# Fitting a helical minibinder to SdhE

The binder covers a mixed surface on the FAD assembly factor SdhE from Gammaproteobacteria: a helix bearing charged side chains, a hydrophobic patch leading into a short loop, and a proline-rich C-terminal tail. The 93-residue minibinder meets this surface mainly with its second and third helices.

Target sequence: MSADADAELRRLRWRCRRGMRELDQLLLRYLDRCWAAADDAERSVFLRLLDSEDDRLWRWFMGREAPQDAQLAGLVARVLDLPP

Starting binder: SEKKKLKKAILAIIKKALKIAIKLLKKLKKKGSPELEKDERDLEIYIMTFKFLYNKAKNAKNLKEIKKTLKRLKRQLKWFIKFIKKVIKKLAQ

Computed backbone of the complex, before any changes:
Amino acid sequence: MSADADAELRRLRWRCRRGMRELDQLLLRYLDRCWAAADDAERSVFLRLLDSEDDRLWRWFMGREAPQDAQLAGLVARVLDLPP
Amino acid sequence: SEKKKLKKAILAIIKKALKIAIKLLKKLKKKGSPELEKDERDLEIYIMTFKFLYNKAKNAKNLKEIKKTLKRLKRQLKWFIKFIKKVIKKLAQ
Repeated sequence: MSADADAELRRLRWRCRRGMRELDQLLLRYLDRCWAAADDAERSVFLRLLDSEDDRLWRWFMGREAPQDAQLAGLVARVLDLPP
Repeated sequence: SEKKKLKKAILAIIKKALKIAIKLLKKLKKKGSPELEKDERDLEIYIMTFKFLYNKAKNAKNLKEIKKTLKRLKRQLKWFIKFIKKVIKKLAQ
């Protein structure tokens, strides 16, 4: 594993930490389990998810609001559907 | 109607799951054991997931959306039941 790949993962882990306990754990669990096997399209969607504002992420993961983007909506549902 | 009956059943099941999960979370927090920290975090994720499914079922517009939510709920309940058994065993020690 290259130093660049390690640096990327450290930056992604930092971006997953929003200061909201439950949300942070969901995002980190996805990163730990799915990121390495995800294709470029799914990785791009996850990066866009991480670019979203914290209060919108919270509303999406609570099911109070759905993202307008179907790819983001699908990814939110997939993140919540991960096995423990 | 079938949609109404199924929605009502799904919401009732999720409410029961949430009551169990919240009660268990209170027990884990009261004990405060470092060995149970991961279980506490996992339980918080289950609670968030059940709240998500509750809102999806509540806001579902048609039978197709309700059936999709039910499929996800069944999978989550299967995992949750195994998780509860594990944690309860740990608490009994």

All structures and binding effects here are computed, and nothing has been measured. Each mutant is built on the parent, meaning the best design so far, and compared with it. Residues belong to the binder unless marked as the target's.

## The target's M62 loop and L80

The first mutant is N55W, on helix 2. N55 hydrogen-bonds to the backbone of target M62 and rests against target G63. The swap is predicted to be damaging, and the mutant has no reliable docked structure. A bulky indole probably cannot replace a small amide against the loop's backbone.

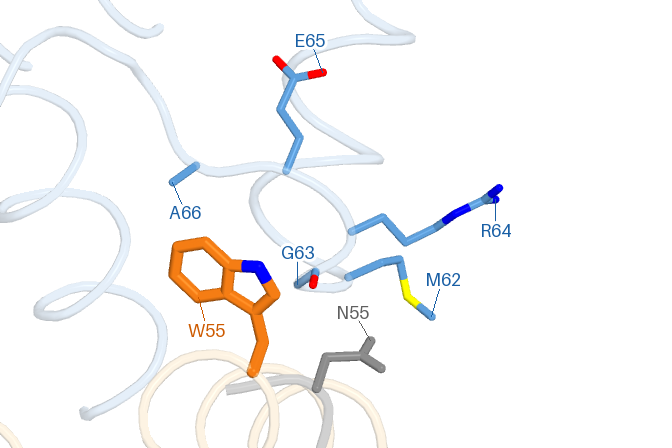
N55W beside target M62 to A66, with the old side chain gray, the new one orange and target residues blue. Throughout, dashed lines are the polar contacts of just the one model drawn; only those that persist from model to model count as bonds in the text.

K51W+N55Y puts aromatics at the same position and at K51, which lies against target M62. This pair is predicted to bind more weakly, again without a dependable placement. Losing the N55 hydrogen bond would explain both results so far, though K51W may contribute.

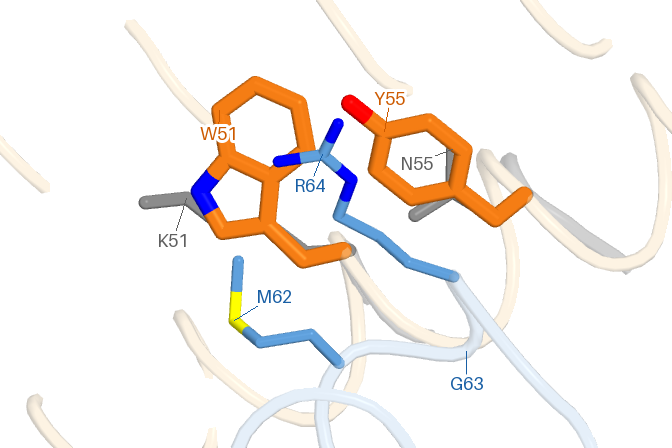
K51W+N55Y near target M62, G63 and R64.

On helix 3, Q76F replaces a glutamine that hydrogen-bonds to the backbone of target L80. It is computed to be unfavorable. The new contacts are uncertain, but a phenyl ring cannot make that bond, which is a plausible cause.

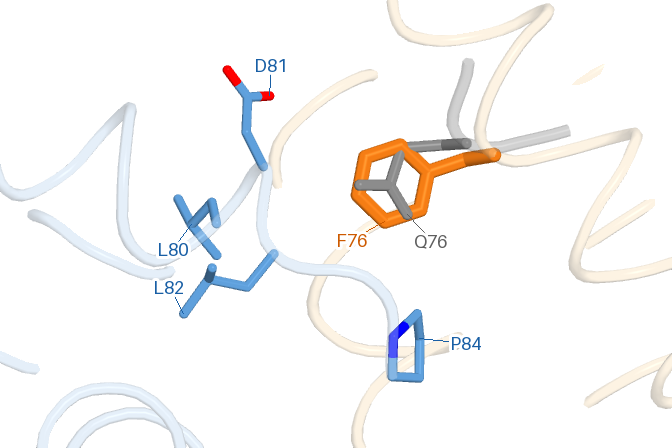
Q76F with target L80, D81, L82 and P84.

K29W+T49F changes a helix 1 lysine near the like-charged target R21 and a helix 2 threonine that only grazes target L80. Weaker binding is predicted, with no trustworthy arrangement of the complex. Either ring might be too large for its site. The starting design is still the parent.

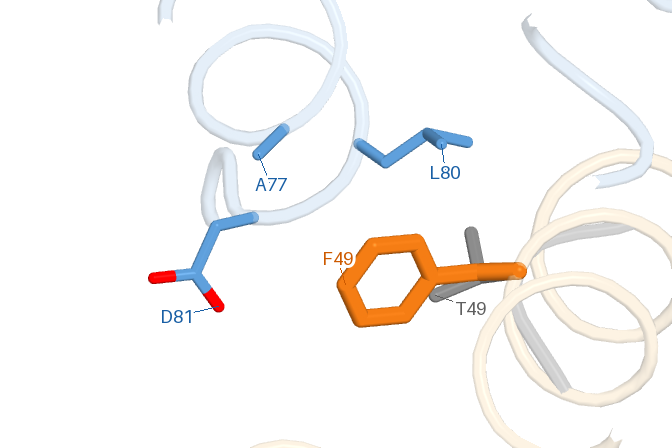
T49F overlaid on the parent's pose, near target A77, L80 and D81.

## Along binder helix 2

E44D shortens an acid that touches target R21 and E22, forming a salt bridge with the first while sitting close to the negative charge of the second. The swap is predicted to be advantageous and is carried forward. D44 keeps the same partners, so the contacts do not explain the gain, although a shorter side chain might ease the repulsion.

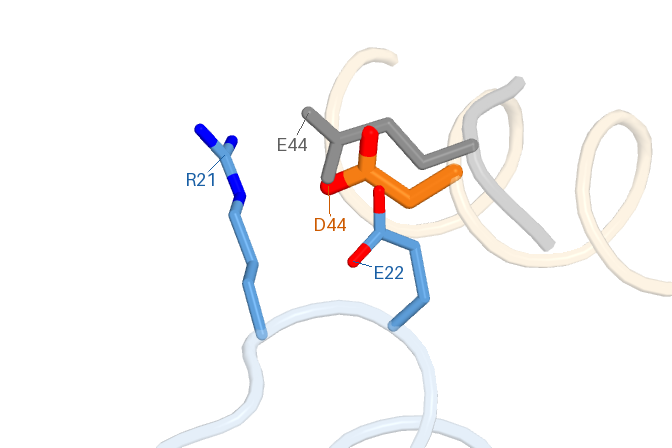
E44D facing target R21 and E22.

F52H alters a ring that lies against target F61, M62, G63 and L80. This mutant is predicted to bind much more tightly and becomes the parent. H52 keeps that packing and adds hydrogen bonds to the backbone of target W60, F61 and G63. Elsewhere, Y46 loses contact with target P84, and R72 with target A77. Histidine probably suits this spot because it is flat enough to pack like phenylalanine, while its nitrogens can satisfy backbone groups exposed where the target's helix ends.

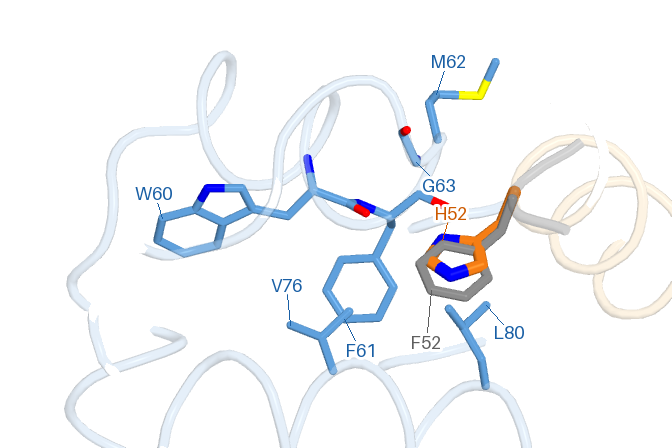
F52H among target W60 to G63, V76 and L80.

R41M removes the charge from a side chain resting on target Q25. It is predicted to be tolerated, with no real change, and the parent stays. M41 touches the same glutamine, suggesting that this contact needs no charge.

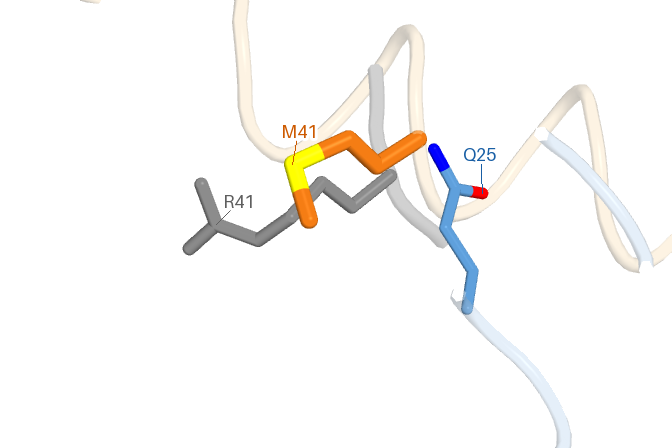
R41M next to target Q25.

N55Y+K56H replaces the asparagine bonded to the backbone of target M62, along with a lysine that only brushes target G63 and A66. The combination is computed to be strongly unfavorable, and its docking is uncertain. Every mutant lacking N55 has fallen behind its parent, which points to the amide, though K56H is not tested alone.

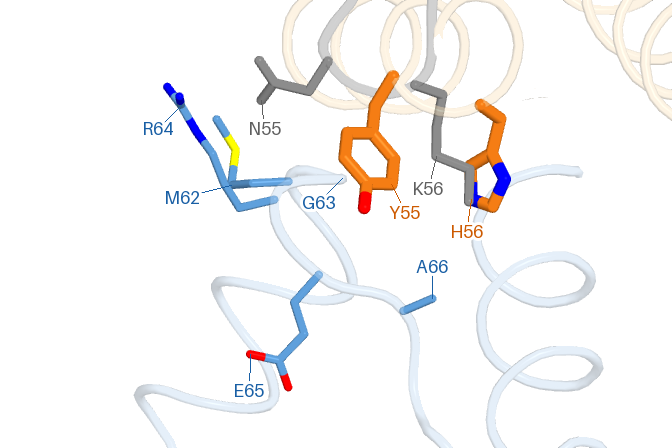
N55Y+K56H along target M62 to A66.

M48Y changes a methionine nestled among target E22, L26, W58, F61 and M62. Much weaker binding is predicted, and no convincing complex emerges. A flexible methionine can likely mold itself to this largely hydrophobic patch, where a rigid ring with a polar tip would fit poorly.

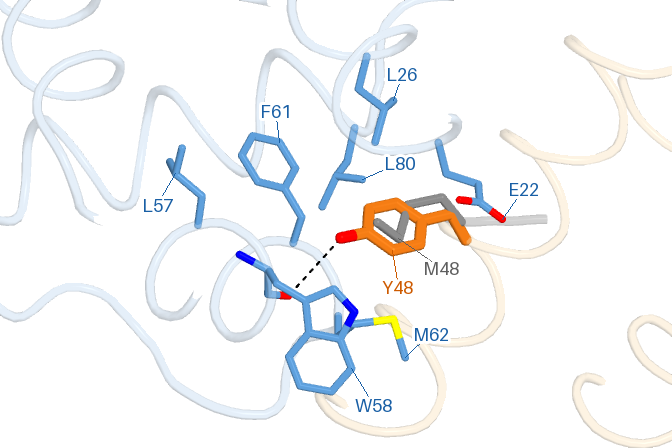
M48Y with target E22, L26, W58, F61 and M62 among its neighbors.

R41L+L77V pairs another replacement of the arginine on target Q25 with a swap at a helix 3 leucine that has no regular target partner. The pair is computed to be favorable, and both swaps are kept. L41 touches target R21 as well as Q25, while V77 stays off the interface. I45 gains target E22 but loses target R29, and R72 regains target A77. D44 no longer packs against target R21, nor M48 against target L26.

Leucine may sit more comfortably than arginine beside target R21. However, R41M also removes the charge and gains nothing, so leucine's shape or an internal effect of V77 could be responsible.

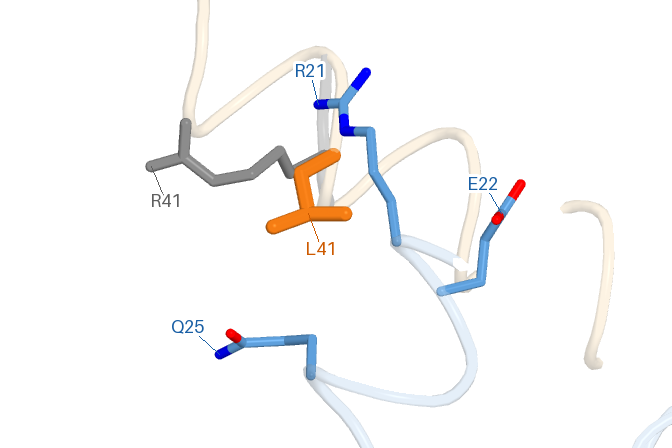
R41L near target R21, E22 and Q25, with the old binder overlaid on the new pose.

## The target's loop and C-terminal end

H52M+W79K replaces both the histidine bonded to the target's backbone and a helix 3 tryptophan lying along target D81 to P84. This mutant is predicted to be severely damaging and cannot be placed with confidence. Methionine lacks histidine's hydrogen-bonding nitrogens, and lysine offers the prolines no broad ring, so either loss could matter.

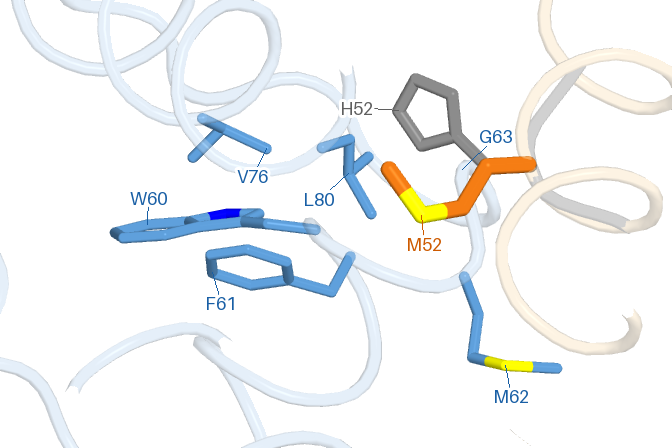
H52M overlaid on the parent's pose, with target W60 to G63, V76 and L80.

Q76N shortens the amide side chain that reaches the backbone of target L80. The swap is computed to be unfavorable. N76 bonds to target D81 instead, and target P84 leaves W79 while meeting D42 and Y46. Taken with Q76F, this suggests that the position needs both a polar group and glutamine's reach.

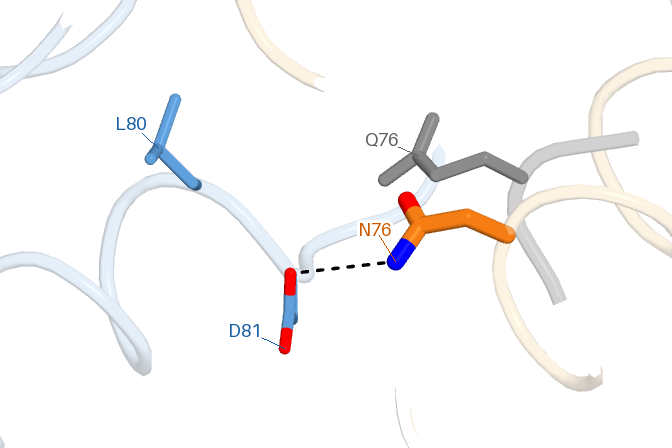
Q76N beside target L80 and D81.

L41W+H52S enlarges the leucine on target R21 and Q25 and shrinks the histidine bonded to target W60, F61 and G63. It is predicted to bind far more weakly, with no reliable geometry to inspect. Serine is probably too small to reproduce the ring's packing and bonds, though W41 could also interfere.

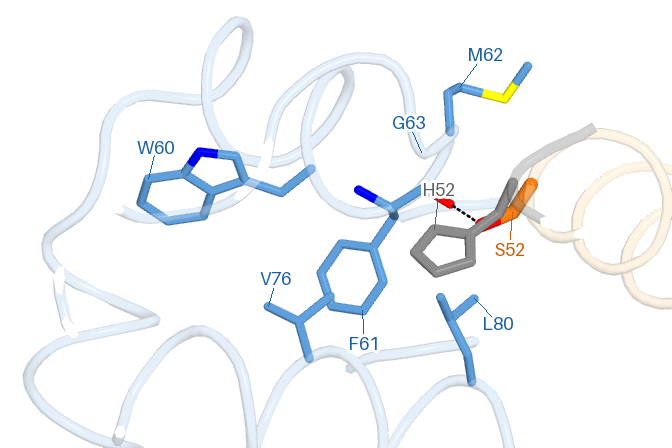
H52S with target W60 to G63, V76 and L80.

## The charged helix, the tail and the binder's periphery

D44R+K68N reverses the charge of the aspartate that pairs with target R21 beside target E22, and replaces a helix 3 lysine with no lasting target contact. Tighter binding is predicted, and this mutant becomes the parent. R44 packs against target E22 and forms a salt bridge with it, while N68 finds no steady partner. Turning repulsion into attraction is the likely reason and would fit the earlier E44D result, but a contribution from K68N cannot be excluded.

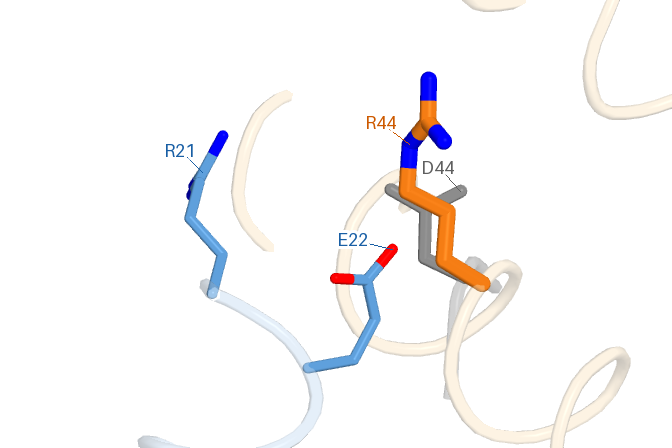
D44R facing target R21 and E22.

Y46F removes the hydroxyl from a helix 2 tyrosine that just skims target P84. The swap is predicted to be neutral and is not kept. F46 settles against that proline, and D42 gains a salt bridge with target R29, so extra contacts need not mean a better design.

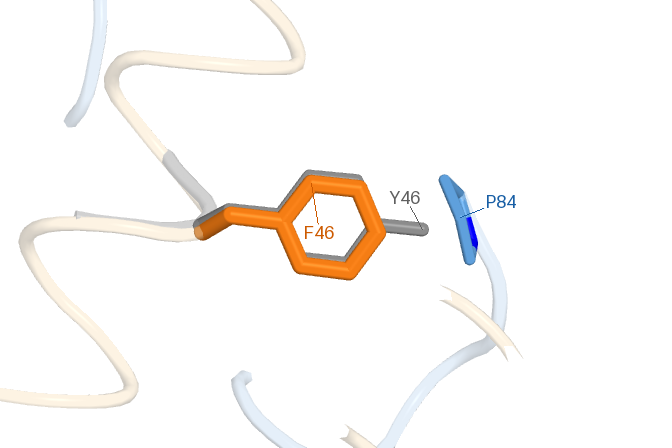
Y46F next to target P84.

R44Y+W79F changes the arginine paired with target E22 and the tryptophan spanning target D81 to P84. Together they are predicted to be highly damaging. Y44 still touches target E22 but has no salt bridge, and F79 covers only target P83. R75 loses its salt bridge to target D81, and T49 its contact with target L80. New packing of D42 and Y46 on target P84, and of M48 on target L26, apparently cannot compensate. Both the lost charge and the smaller ring are plausible causes.

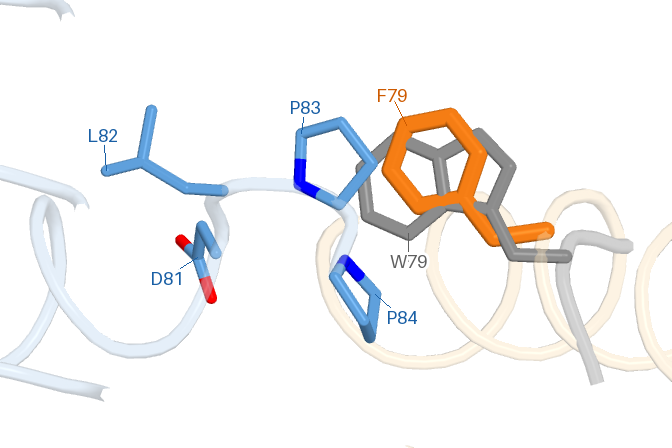
W79F along target D81, L82, P83 and P84.

I45L moves the branch point of a helix 2 side chain lying against target E22, Q25 and L26. The mutant is predicted to bind more weakly. L45 has the same neighbors, while Y46 gains target P84, M48 gains target L26 and T49 loses target L80. These contacts offer no clear explanation, though isoleucine's shape may seat the helix better.

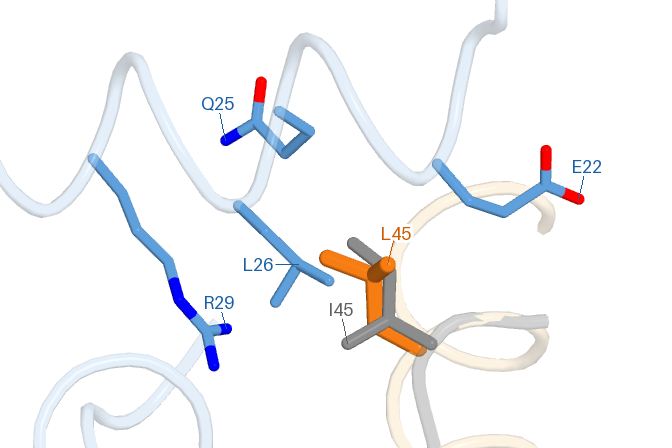
I45L among target E22, Q25, L26 and R29.

K67Q neutralizes a helix 3 lysine that makes no consistent contact with the target. It is predicted to be tolerated without benefit, so the parent stands. Q67 also stays clear of the target, which probably explains the lack of effect.

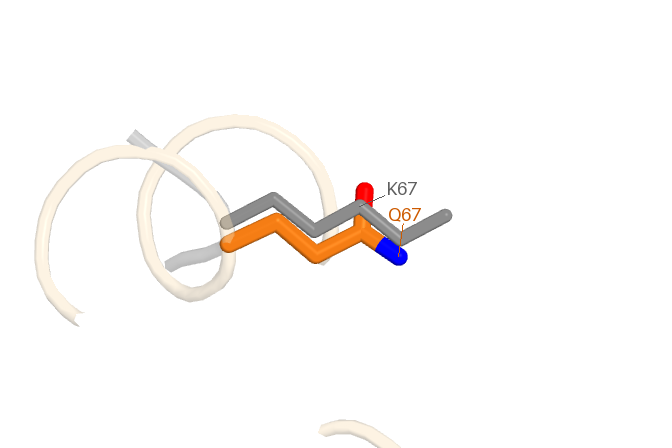
K67Q, with no target residue near enough to draw.

## What this SdhE surface wants

The best design overall is R41L+E44R+F52H+K68N+L77V. It is predicted to bind far more tightly than the start, with a confidently modelled interface.

Final binder: SEKKKLKKAILAIIKKALKIAIKLLKKLKKKGSPELEKDELDLRIYIMTFKHLYNKAKNAKNLKEIKNTLKRLKRQVKWFIKFIKKVIKKLAQ

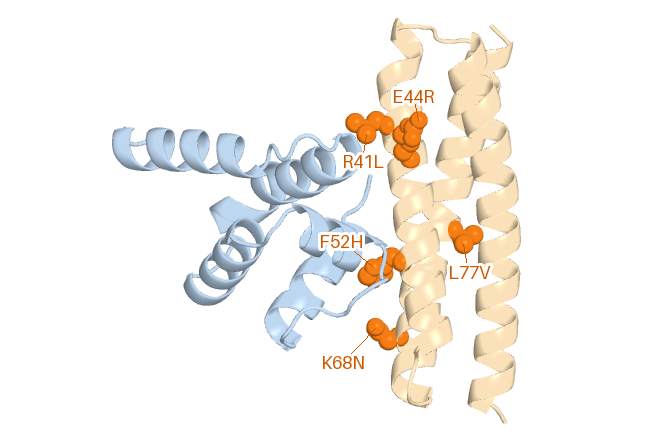
The final complex, with the target pale blue, the binder pale orange and side chains that differ from the start as orange spheres.

At the center, the predictions favor a flexible, hydrophobic M48 against target W58, F61 and M62, with polar side chains nearby that reach the target's backbone. H52 gives the largest predicted gain from a single swap by combining packing with hydrogen bonds, while N55 bonds to target M62 and Q76 to target L80.

Against the charged helix, they favor isoleucine at 45, leucine at 41 and an arginine at 44 paired with target E22, although the last two each arrive with a second swap. At the C-terminal end, the favored design lays the broad ring of W79 across the prolines and pairs R72 and R75 with target D81.

The predictions argue against the aromatic replacements tried at 48, 55 and 76, a shorter amide at 76, and leucine at 45. Giving up H52 or W79 also looks costly, though those losses are seen only in double mutants.